User: What surface does this minibinder cover on its target, the 8-oxo-dGTP diphosphatase from Roseobacteraceae?

Target: MLFLGEDLLVIRRDHTAGIPWPGYLDFPGGGREAGESPEACALRETREEVGLDLPEDALIWRHRHGQAWFFAAHLPAERVGDVSFGDEGYGWQLMPPQEYAAREDAIPHFRALLSAYLSGRP

Starting binder: MRKRWEDLSPEEEREALREIKAKAREYERLMREAESDEEYQRAFDALLDEAAEFLAEYGADFNH

Predicted structure:
Amino acid sequence: MLFLGEDLLVIRRDHTAGIPWPGYLDFPGGGREAGESPEACALRETREEVGLDLPEDALIWRHRHGQAWFFAAHLPAERVGDVSFGDEGYGWQLMPPQEYAAREDAIPHFRALLSAYLSGRP
Amino acid sequence: MRKRWEDLSPEEEREALREIKAKAREYERLMREAESDEEYQRAFDALLDEAAEFLAEYGADFNH
């Protein structure tokens, strides 16, 4: 979960991938490479997908579920001008977190992760 | 064998999405109503388990 200022950076999923959540709103991320830490993966995927260099200390929240790792990170709102969206999906936008939580095309586990992060619970 | 998402009819796709979203909303309700951090975490973990099982049914995982 990447915030630019108070808003989430979200990516519109491709309808043609043949995988669940066609056309749903996703967050930057992806699979780890061999020998890569979860943190290094999050930084690499953020650069690859949206062109932002994320310092490791920006990863202020992390949650592990099985082999999957989830992070929250914040950058200043002015970094929106530095976004360079790759070719994955149908584009990107900024969205208030409350709007994401209410959307019918929000991915259910990301809604839950967002809620957990915003609740401040452990 | 595992199902393939691309083999679902449009109706089957809508029903599969409706079903997992309904399960997720029930766990979200349990998170909101939790009286302790332990209850909250249990409901949250259960929601993630349901999502992982759904994805695994179609040969996917959280990294898609």
């Amino acid at each position: 979960m990447l915030f630019l200022g108070e808003d989430l950076l979200v990516i519109r999923r491709d309808h043609t991938a043949g995988i669940p959540w066609p056309g749903y709103l996703d967050f930057p991320g992806g699979g780890r490479e061999a020998g890569e830490s979860p943190e290094a993966c999050a930084l690499r995927e953020t650069r690859e997908e949206v062109g932002l260099d994320l310092p490791e200390d920006a990863l202020i929240w992390r949650h592990r579920h099985g082999q999957a790792w989830f992070f929250a990170a914040h950058l200043p709102a002015e970094r929106v001008g530095d976004v360079s969206f790759g070719d994955e999906g149908y584009g990107w936008q900024l969205m208030p977190p409350q709007e994401y939580a209410a959307r019918e095309d929000a991915i259910p586990h990301f809604r839950a992760l967002l809620s957990a992060y915003l609740s401040g619970r452990p | 064998m595992r199902k393939r998402w691309e083999d679902l009819s449009p109706e089957e796709e809508r029903e599969a999405l409706r079903e997992i979203k309904a399960k997720a909303r029930e766990y979200e309700r349990l998170m909101r109503e939790a009286e302790s951090d332990e209850e909250y975490q249990r409901a949250f973990d259960a929601l993630l388990d349901e999502a992982a099982e759904f994805l695994a049914e179609y040969g996917a995982d959280f990294n898609h």

Advisor: Its two helices cover the target's loop from Gly18 to Pro22, the helix from Pro108 to Ser119, and strand residues including His63 and His65. Its tail reaches toward target Gly30 and Gly31. All structures and outcomes here come from computation, not experiment.

User: Binder Phe62, in the tail, rests against target Ala68, Phe70 and His109. Does the Phe62Asn variant outperform the starting design?

Advisor: No, it is predicted to underperform. Asn62 finds no lasting contact, probably because a small polar amide cannot replace a ring on this largely nonpolar patch. The start remains the working design.

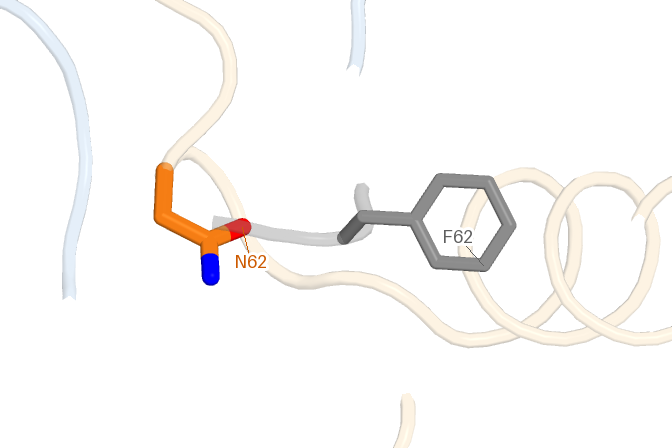
Phe62Asn, with the old binder laid onto the new pose, shows the old side chain in gray and the new in orange, while target residues, blue in other close-ups, are too distant to appear. Only one of the repeated predictions is pictured each time, with dashes for its possible hydrogen bonds; the text follows the consensus of the predictions, so the two can differ.

User: Binder Glu28 pairs with target Arg111, Tyr40 meets target Ala116, Ser119 and Arg121, and Phe44 covers target His63, Ala112, Leu113 and Ala116. Does Glu28Arg/Tyr40Leu/Phe44Met damage the interface?

Advisor: Yes, predicted binding suffers. Arg28 puts a positive charge beside target Arg111, Leu40 keeps only Ala116, and Met44 loses Ala112. Repulsion and reduced packing may both contribute.

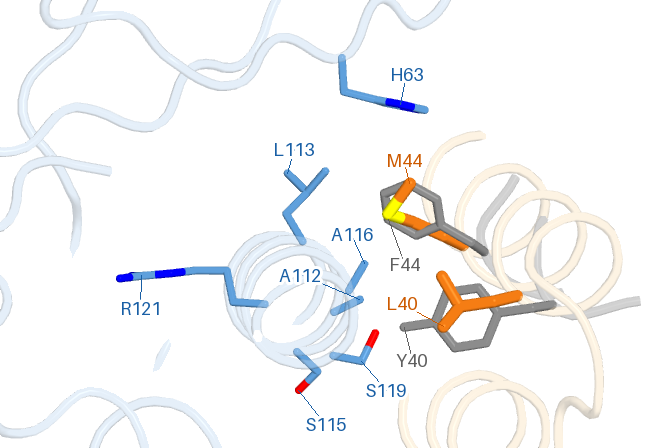
Phe44Met and Tyr40Leu are shown with target His63, Leu113, Ala116 and Arg121.

User: The binder's last residue, His64, lies against target Ile19. Characterise the outcome of His64Gln.

Advisor: Predicted binding improves, and this becomes the working design. The backbone of Gln64 hydrogen-bonds to target Arg13, so glutamine may help by letting the tail settle in a new position.

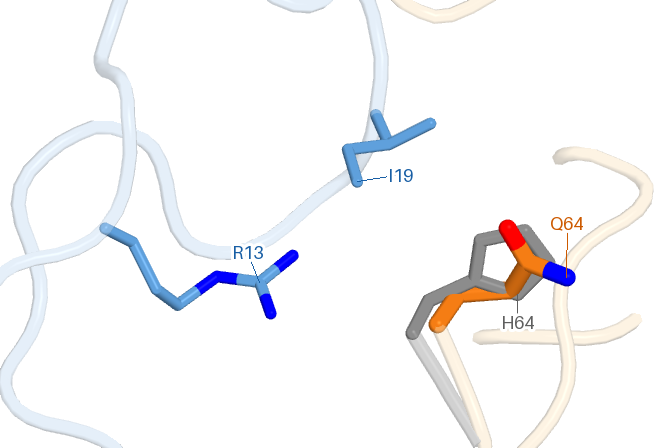
His64Gln is shown with target Arg13 and Ile19.

User: Tyr40, on the binder's second helix, leans on target Ala116 and Arg121 and hydrogen-bonds to Ser119. Does Tyr40Asn hurt binding?

Advisor: Yes, it is expected to. Asn40 hydrogen-bonds to target Arg121 but leaves Ala116 and Ser119, and nearby binder Ser36 and Asp37 also lose contacts. The new bond apparently cannot make up for the ring's broad surface.

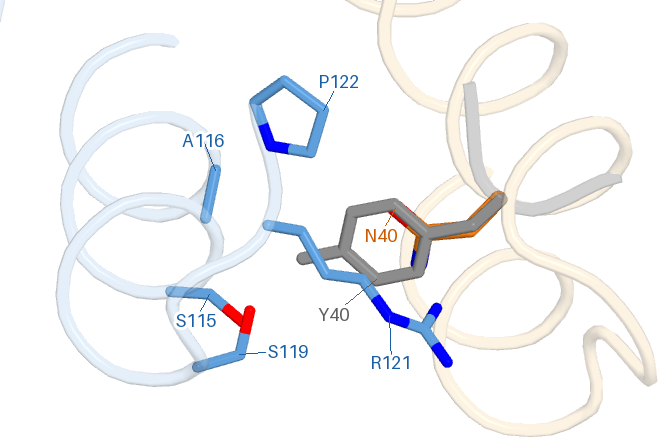
Tyr40Asn is shown with target Ala116, Ser119 and Arg121.

User: Binder Phe54, on the same helix, sits against target Pro20 and Trp21. True or false: Phe54Tyr would favor binding.

Advisor: False; it is predicted to disfavor binding strongly. Tyr54 has no stable contact, and binder Trp5 loses its hydrogen bond to target Ile19 and its contact with Pro22. The added hydroxyl may fit poorly in this nonpolar cluster, unsettling the hold on the loop.

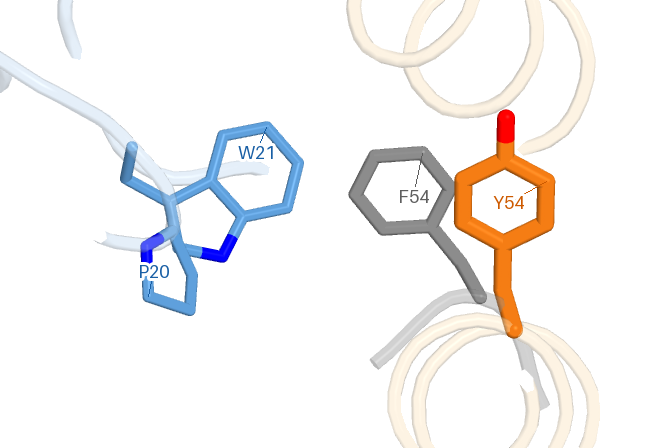
Phe54Tyr is shown with target Pro20 and Trp21.

User: Binder Ser36, between the helices, bonds through its backbone to target Arg121, which Tyr40 also touches. Binder Leu47 meets target His109 and Ala112. Is binding diminished in Ser36Asn/Tyr40Phe/Leu47Phe?

Advisor: Yes, in the prediction it is. Asn36 and Phe40 both let go of target Arg121. Phe47 adds target Pro108, but neighboring binder Leu48 loses target Leu113. The extra bulk may shift the helix, though no mutation can be blamed alone.

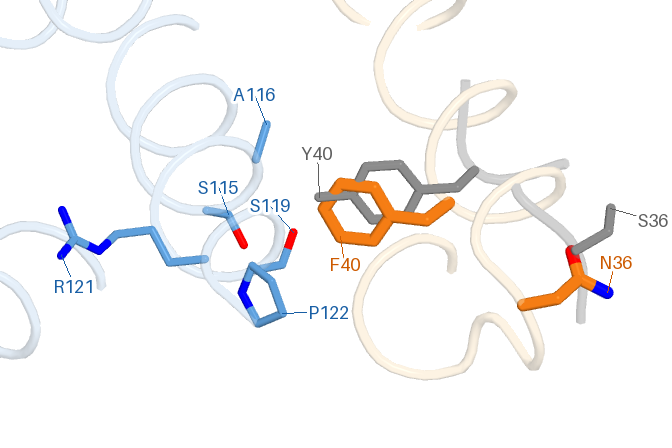
Tyr40Phe and Ser36Asn are shown with target Ala116, Ser119 and Arg121.

User: Binder Gln41 grazes target Pro122, Ala51 touches target His109, and Phe62 covers target Ala68, Phe70 and His109. Does Gln41Arg/Ala51Pro/Phe62Tyr outperform the working design?

Advisor: No, it is predicted to fall far short. Arg41 stays marginal, Pro51 loses its contact, and Tyr62 keeps only target His109. Proline lacks the backbone NH that a helix needs and may distort this one, while the tyrosine hydroxyl may suit the nonpolar patch poorly.

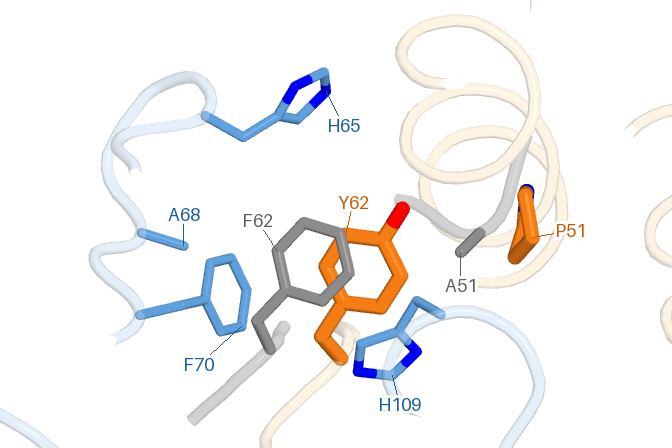
Phe62Tyr and Ala51Pro are shown with target His65, Ala68, Phe70 and His109.

User: Binder Tyr40 hydrogen-bonds to target Ser119. Does Tyr40Phe alone damage the interface?

Advisor: No, predicted binding holds. Phe40 gives up that bond but still lies on target Ala116 and Arg121, suggesting that the ring matters more than the hydroxyl. With no gain, the working design keeps tyrosine.

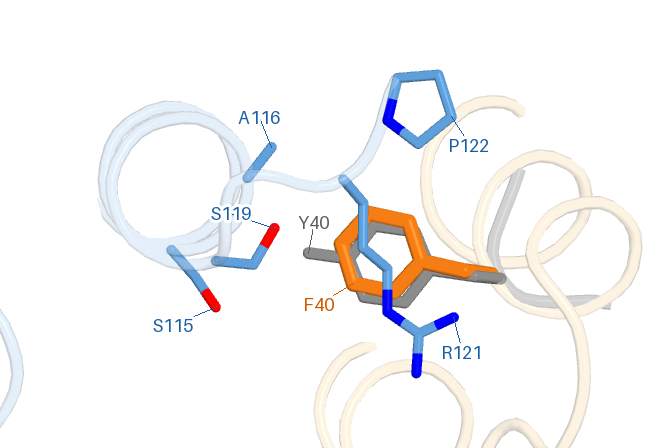
Tyr40Phe is shown with target Ala116, Ser119 and Arg121.

User: Binder Gln64 bonds through its backbone to target Arg13. What is the outcome of Gln64Val?

Advisor: Modelled binding is greatly impaired. Val64 loses that bond and only brushes target Gly29, Gly30 and Phe110, while binder Asn63 leaves target Gly31. A branched, nonpolar side chain probably redirects the tail, so even a backbone contact can depend on the residue's identity.

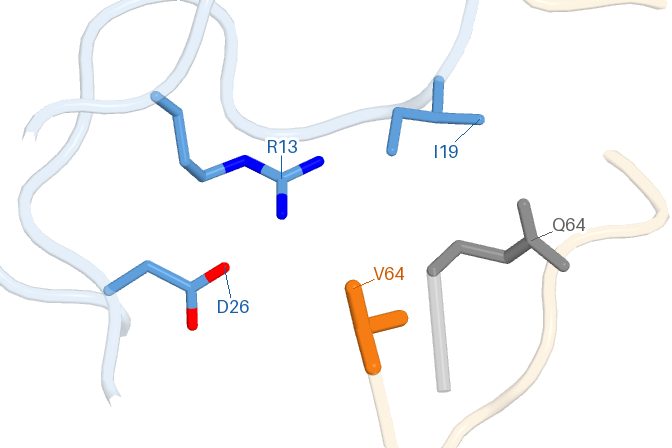
Gln64Val is shown with target Arg13, Ile19 and Asp26.

User: On the binder's first helix, Leu17 contacts target Trp21 and Tyr24, and Met31 skims target Ala112, Ser115 and Arg121. On the second, Asp49 hydrogen-bonds to target His65. True or false: Leu17Val/Met31Tyr/Asp49Ser would favor binding.

Advisor: False; computed binding is weaker. Tyr31 settles on target Ala112 and Ser115, and Ser49 keeps the hydrogen bond, but the shorter Val17 hardly reaches its aromatic partners. Binder Leu48 and Leu55 also lose packing, and these losses plausibly outweigh the gains.

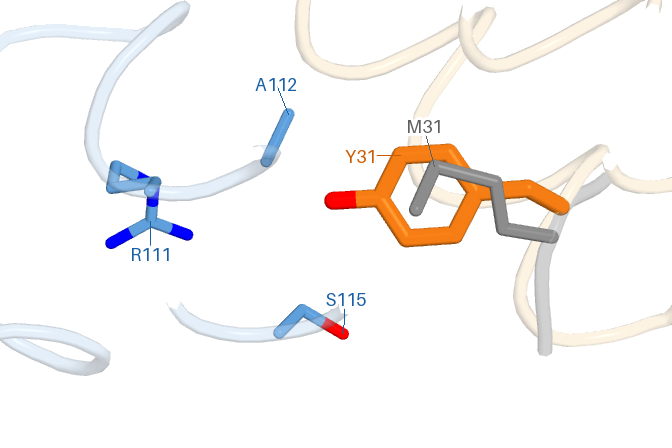
Met31Tyr is shown with target Arg111, Ala112 and Ser115.

User: Binder Tyr40 meets target Ala116, Ser119 and Arg121, while Gln41 and Asp45 scarcely reach target Pro122 and His65, respectively. Is binding diminished in Tyr40Phe/Gln41Arg/Asp45Glu?

Advisor: No, it is predicted to be enhanced, and all three mutations enter the working design. Phe40 lies against the same residues, Arg41 has no consistent partner, and Glu45 hydrogen-bonds to target His63 and His65. Since Tyr40Phe alone is neutral, glutamate's longer reach is a plausible explanation, but its effect is not separated from that of Arg41.

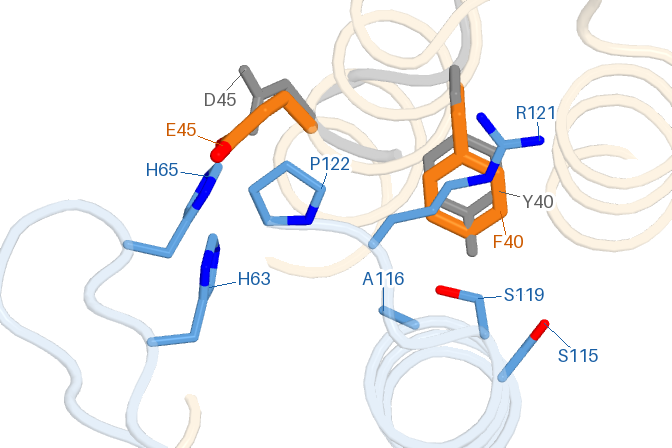
Tyr40Phe and Asp45Glu are shown with target His63, His65, Ala116, Ser119 and Arg121.

User: Binder Phe62 still covers target Ala68, Phe70 and His109. Does Phe62Leu hurt binding?

Advisor: Yes, according to the prediction. Leu62 keeps those partners and adds target His65 and a backbone hydrogen bond to His109, so its own contacts do not explain the drop. The cost may lie elsewhere, as binder Asn63 leaves target Gly30 and Gly31, and binder Ala24 leaves target Pro108.

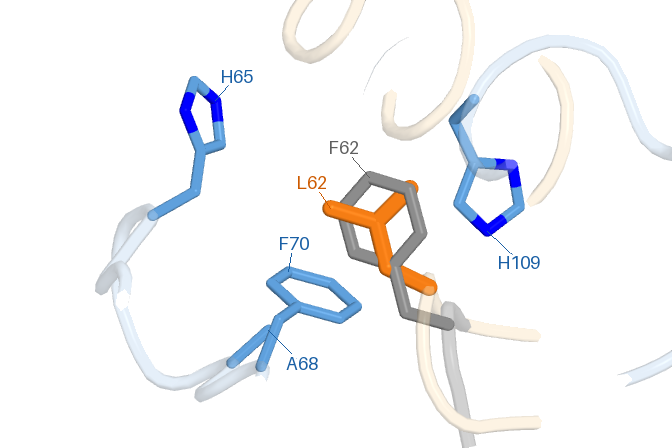
Phe62Leu is shown with target His65, Ala68, Phe70 and His109.

User: Binder Lys21 bonds to target Tyr24 and Glu104, Glu28 to target Arg111, and Glu45 to target His63 and His65. Does Lys21Arg/Glu28Pro/Glu45Asp outperform the working design?

Advisor: No, it is computed to underperform. Arg21 and Asp45 make only glancing contact, and Pro28 loses the salt bridge. Lost polar bonds and a proline within the first helix could each contribute.

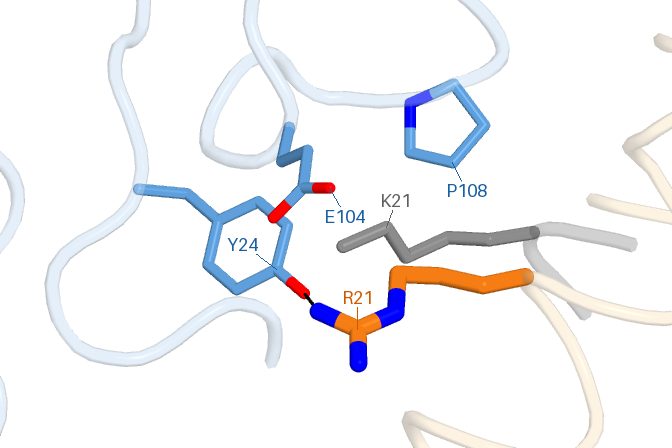
Lys21Arg is shown with target Tyr24, Glu104 and Pro108.

User: Binder Phe40 rests on target Ala116, Ser119 and Arg121, Glu45 bonds to target His63 and His65, and Gln64 to target Arg13. Does Phe40Tyr/Glu45Asp/Gln64His damage the interface?

Advisor: Yes, predicted binding suffers badly. Tyr40 regains its hydrogen bond to target Ser119, but the bonds to the histidines and Arg13 disappear. Because tyrosine and phenylalanine perform alike at 40 when compared alone, the other reversions are the likelier causes.

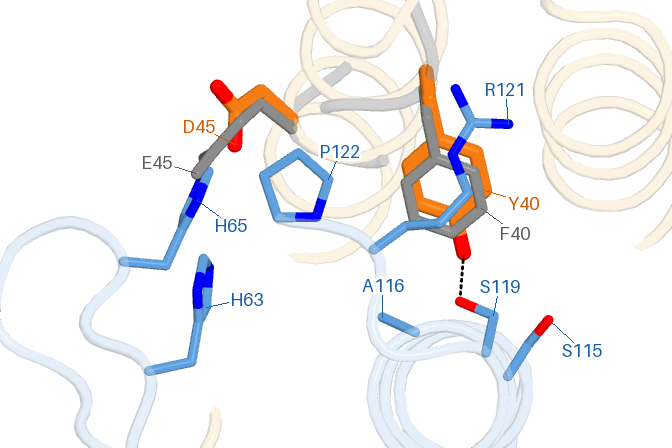
Phe40Tyr and Glu45Asp are shown with target His63, His65, Ser119 and Arg121.

User: Along the binder's second helix, Phe40 covers target Ala116 and its neighbors, Leu48 meets target His65, His109 and Leu113, and Phe54 meets target Pro20 and Trp21. Characterise Phe40Tyr/Leu48Arg/Phe54His.

Advisor: Predicted binding is severely impaired. No reliable bound arrangement emerges, so contacts cannot be described. Placing a charge and a polar ring at nonpolar packing sites is a reasonable suspect.

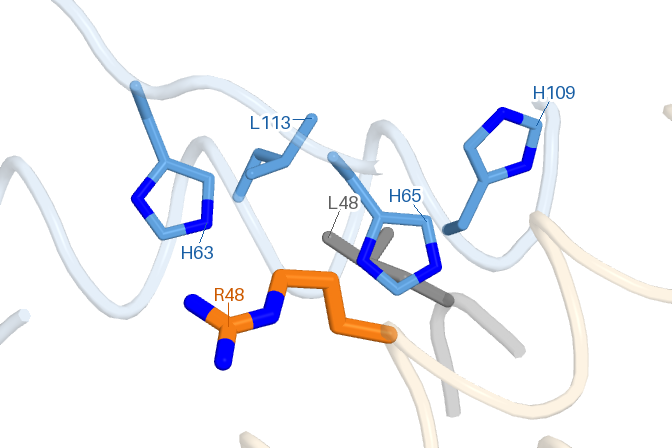
Leu48Arg is shown with target His63, His65, His109 and Leu113.

User: Binder Arg25, on the first helix, only just reaches target Glu104. True or false: Arg25Leu would favor binding.

Advisor: False; binding is expected to be about the same, and arginine stays. Leu25 merely brushes target Arg111, which suggests that this position contributes little with either side chain.

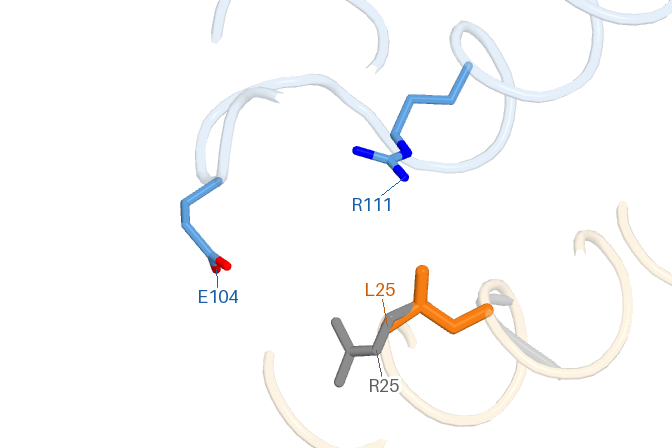
Arg25Leu is shown with target Glu104 and Arg111.

User: Binder Phe44 spans target His63, Ala112, Leu113 and Ala116. Is binding diminished in the Phe44Leu variant?

Advisor: No, modelled binding is essentially undiminished, although Leu44 retains only target Ala112. The contacts do not explain this tolerance. The working design keeps phenylalanine.

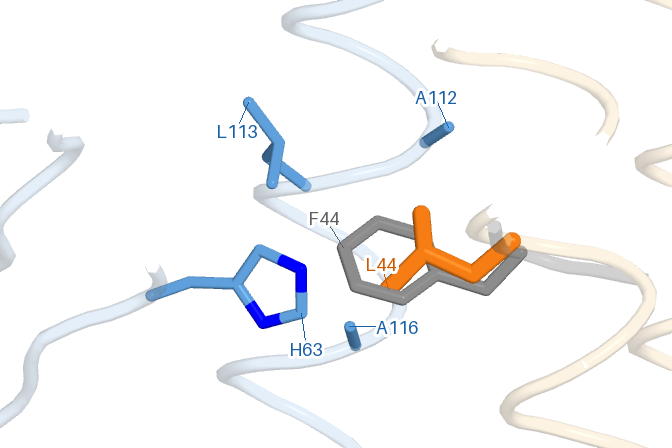
Phe44Leu is shown with target His63, Ala112, Leu113 and Ala116.

User: Binder Phe40 lies across target Ala116, Ser119 and Arg121. Does Phe40Gln outperform the working design?

Advisor: No, it is predicted to do far worse. Gln40 holds only Arg121, and binder Met31, Ser36 and Asp37 lose contacts too. As with asparagine, an amide seems unable to support this end of the binder as an aromatic ring does.

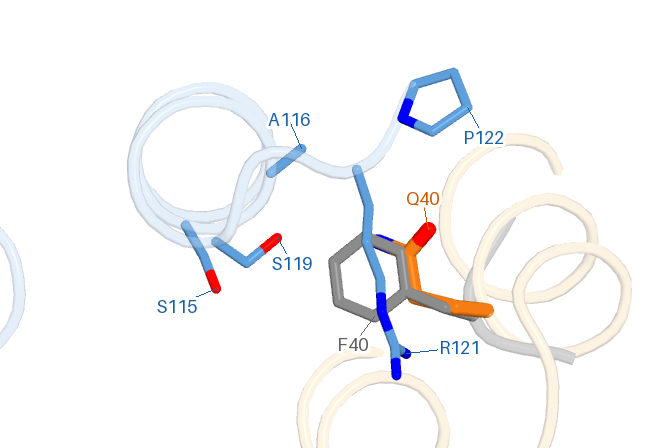
Phe40Gln is shown with target Ala116, Ser119 and Arg121.

User: Binder Tyr58, near the end of the second helix, touches target Pro20. Does Tyr58His damage the interface?

Advisor: No, it is predicted to benefit binding, and it joins the working design. His58 has no persistent contact and binder Phe54 loses target Pro20, but binder Glu6 and Leu17 gain target Gly18 and Pro22, respectively. The smaller ring may let the binder settle differently around the loop, though the contacts give no clear explanation.

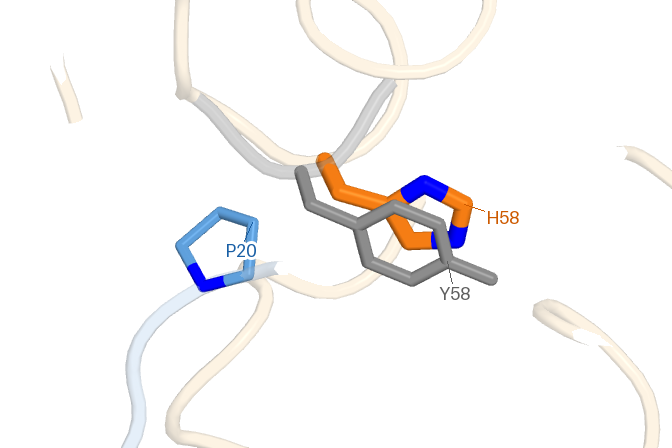
Tyr58His is shown with target Pro20.

User: Which design comes out best overall?

Advisor: The one carrying Tyr40Phe/Gln41Arg/Asp45Glu/Tyr58His/His64Gln, which is predicted to bind far better than the start, with a confidently modelled interface.

Final binder: MRKRWEDLSPEEEREALREIKAKAREYERLMREAESDEEFRRAFEALLDEAAEFLAEHGADFNQ

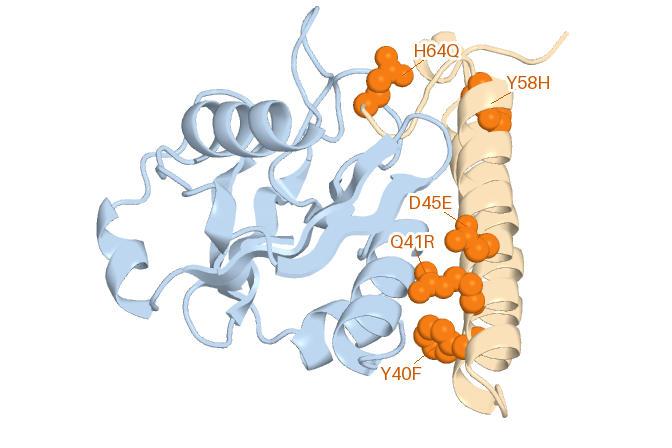
The whole final complex has the target in pale blue and the binder in pale orange, with side chains that differ from the start as orange spheres.

User: What does this target want from a binder?

Advisor: The predictions favor nonpolar packing bordered by polar bonds. They favor an aromatic ring at binder position 40 against target Ala116 and Arg121, phenylalanine at 54 against target Trp21, and phenylalanine at 62 against target Ala68, Phe70 and His109. Glutamine is preferred at binder position 64, where the backbone meets target Arg13, and histidine over tyrosine at 58. Binder positions 25 and 44 tolerate leucine.

With less certainty, because the mutations come in groups, they favor leucines at binder positions 17 and 48, Glu45 facing target His63 and His65, and binder Lys21 and Glu28 opposite target Glu104 and Arg111.

They disfavor amides at binder position 40, tyrosine at 54, asparagine or leucine at 62 and valine at 64. Prolines within the helices and arginine at 28 or 48 are probably also best avoided.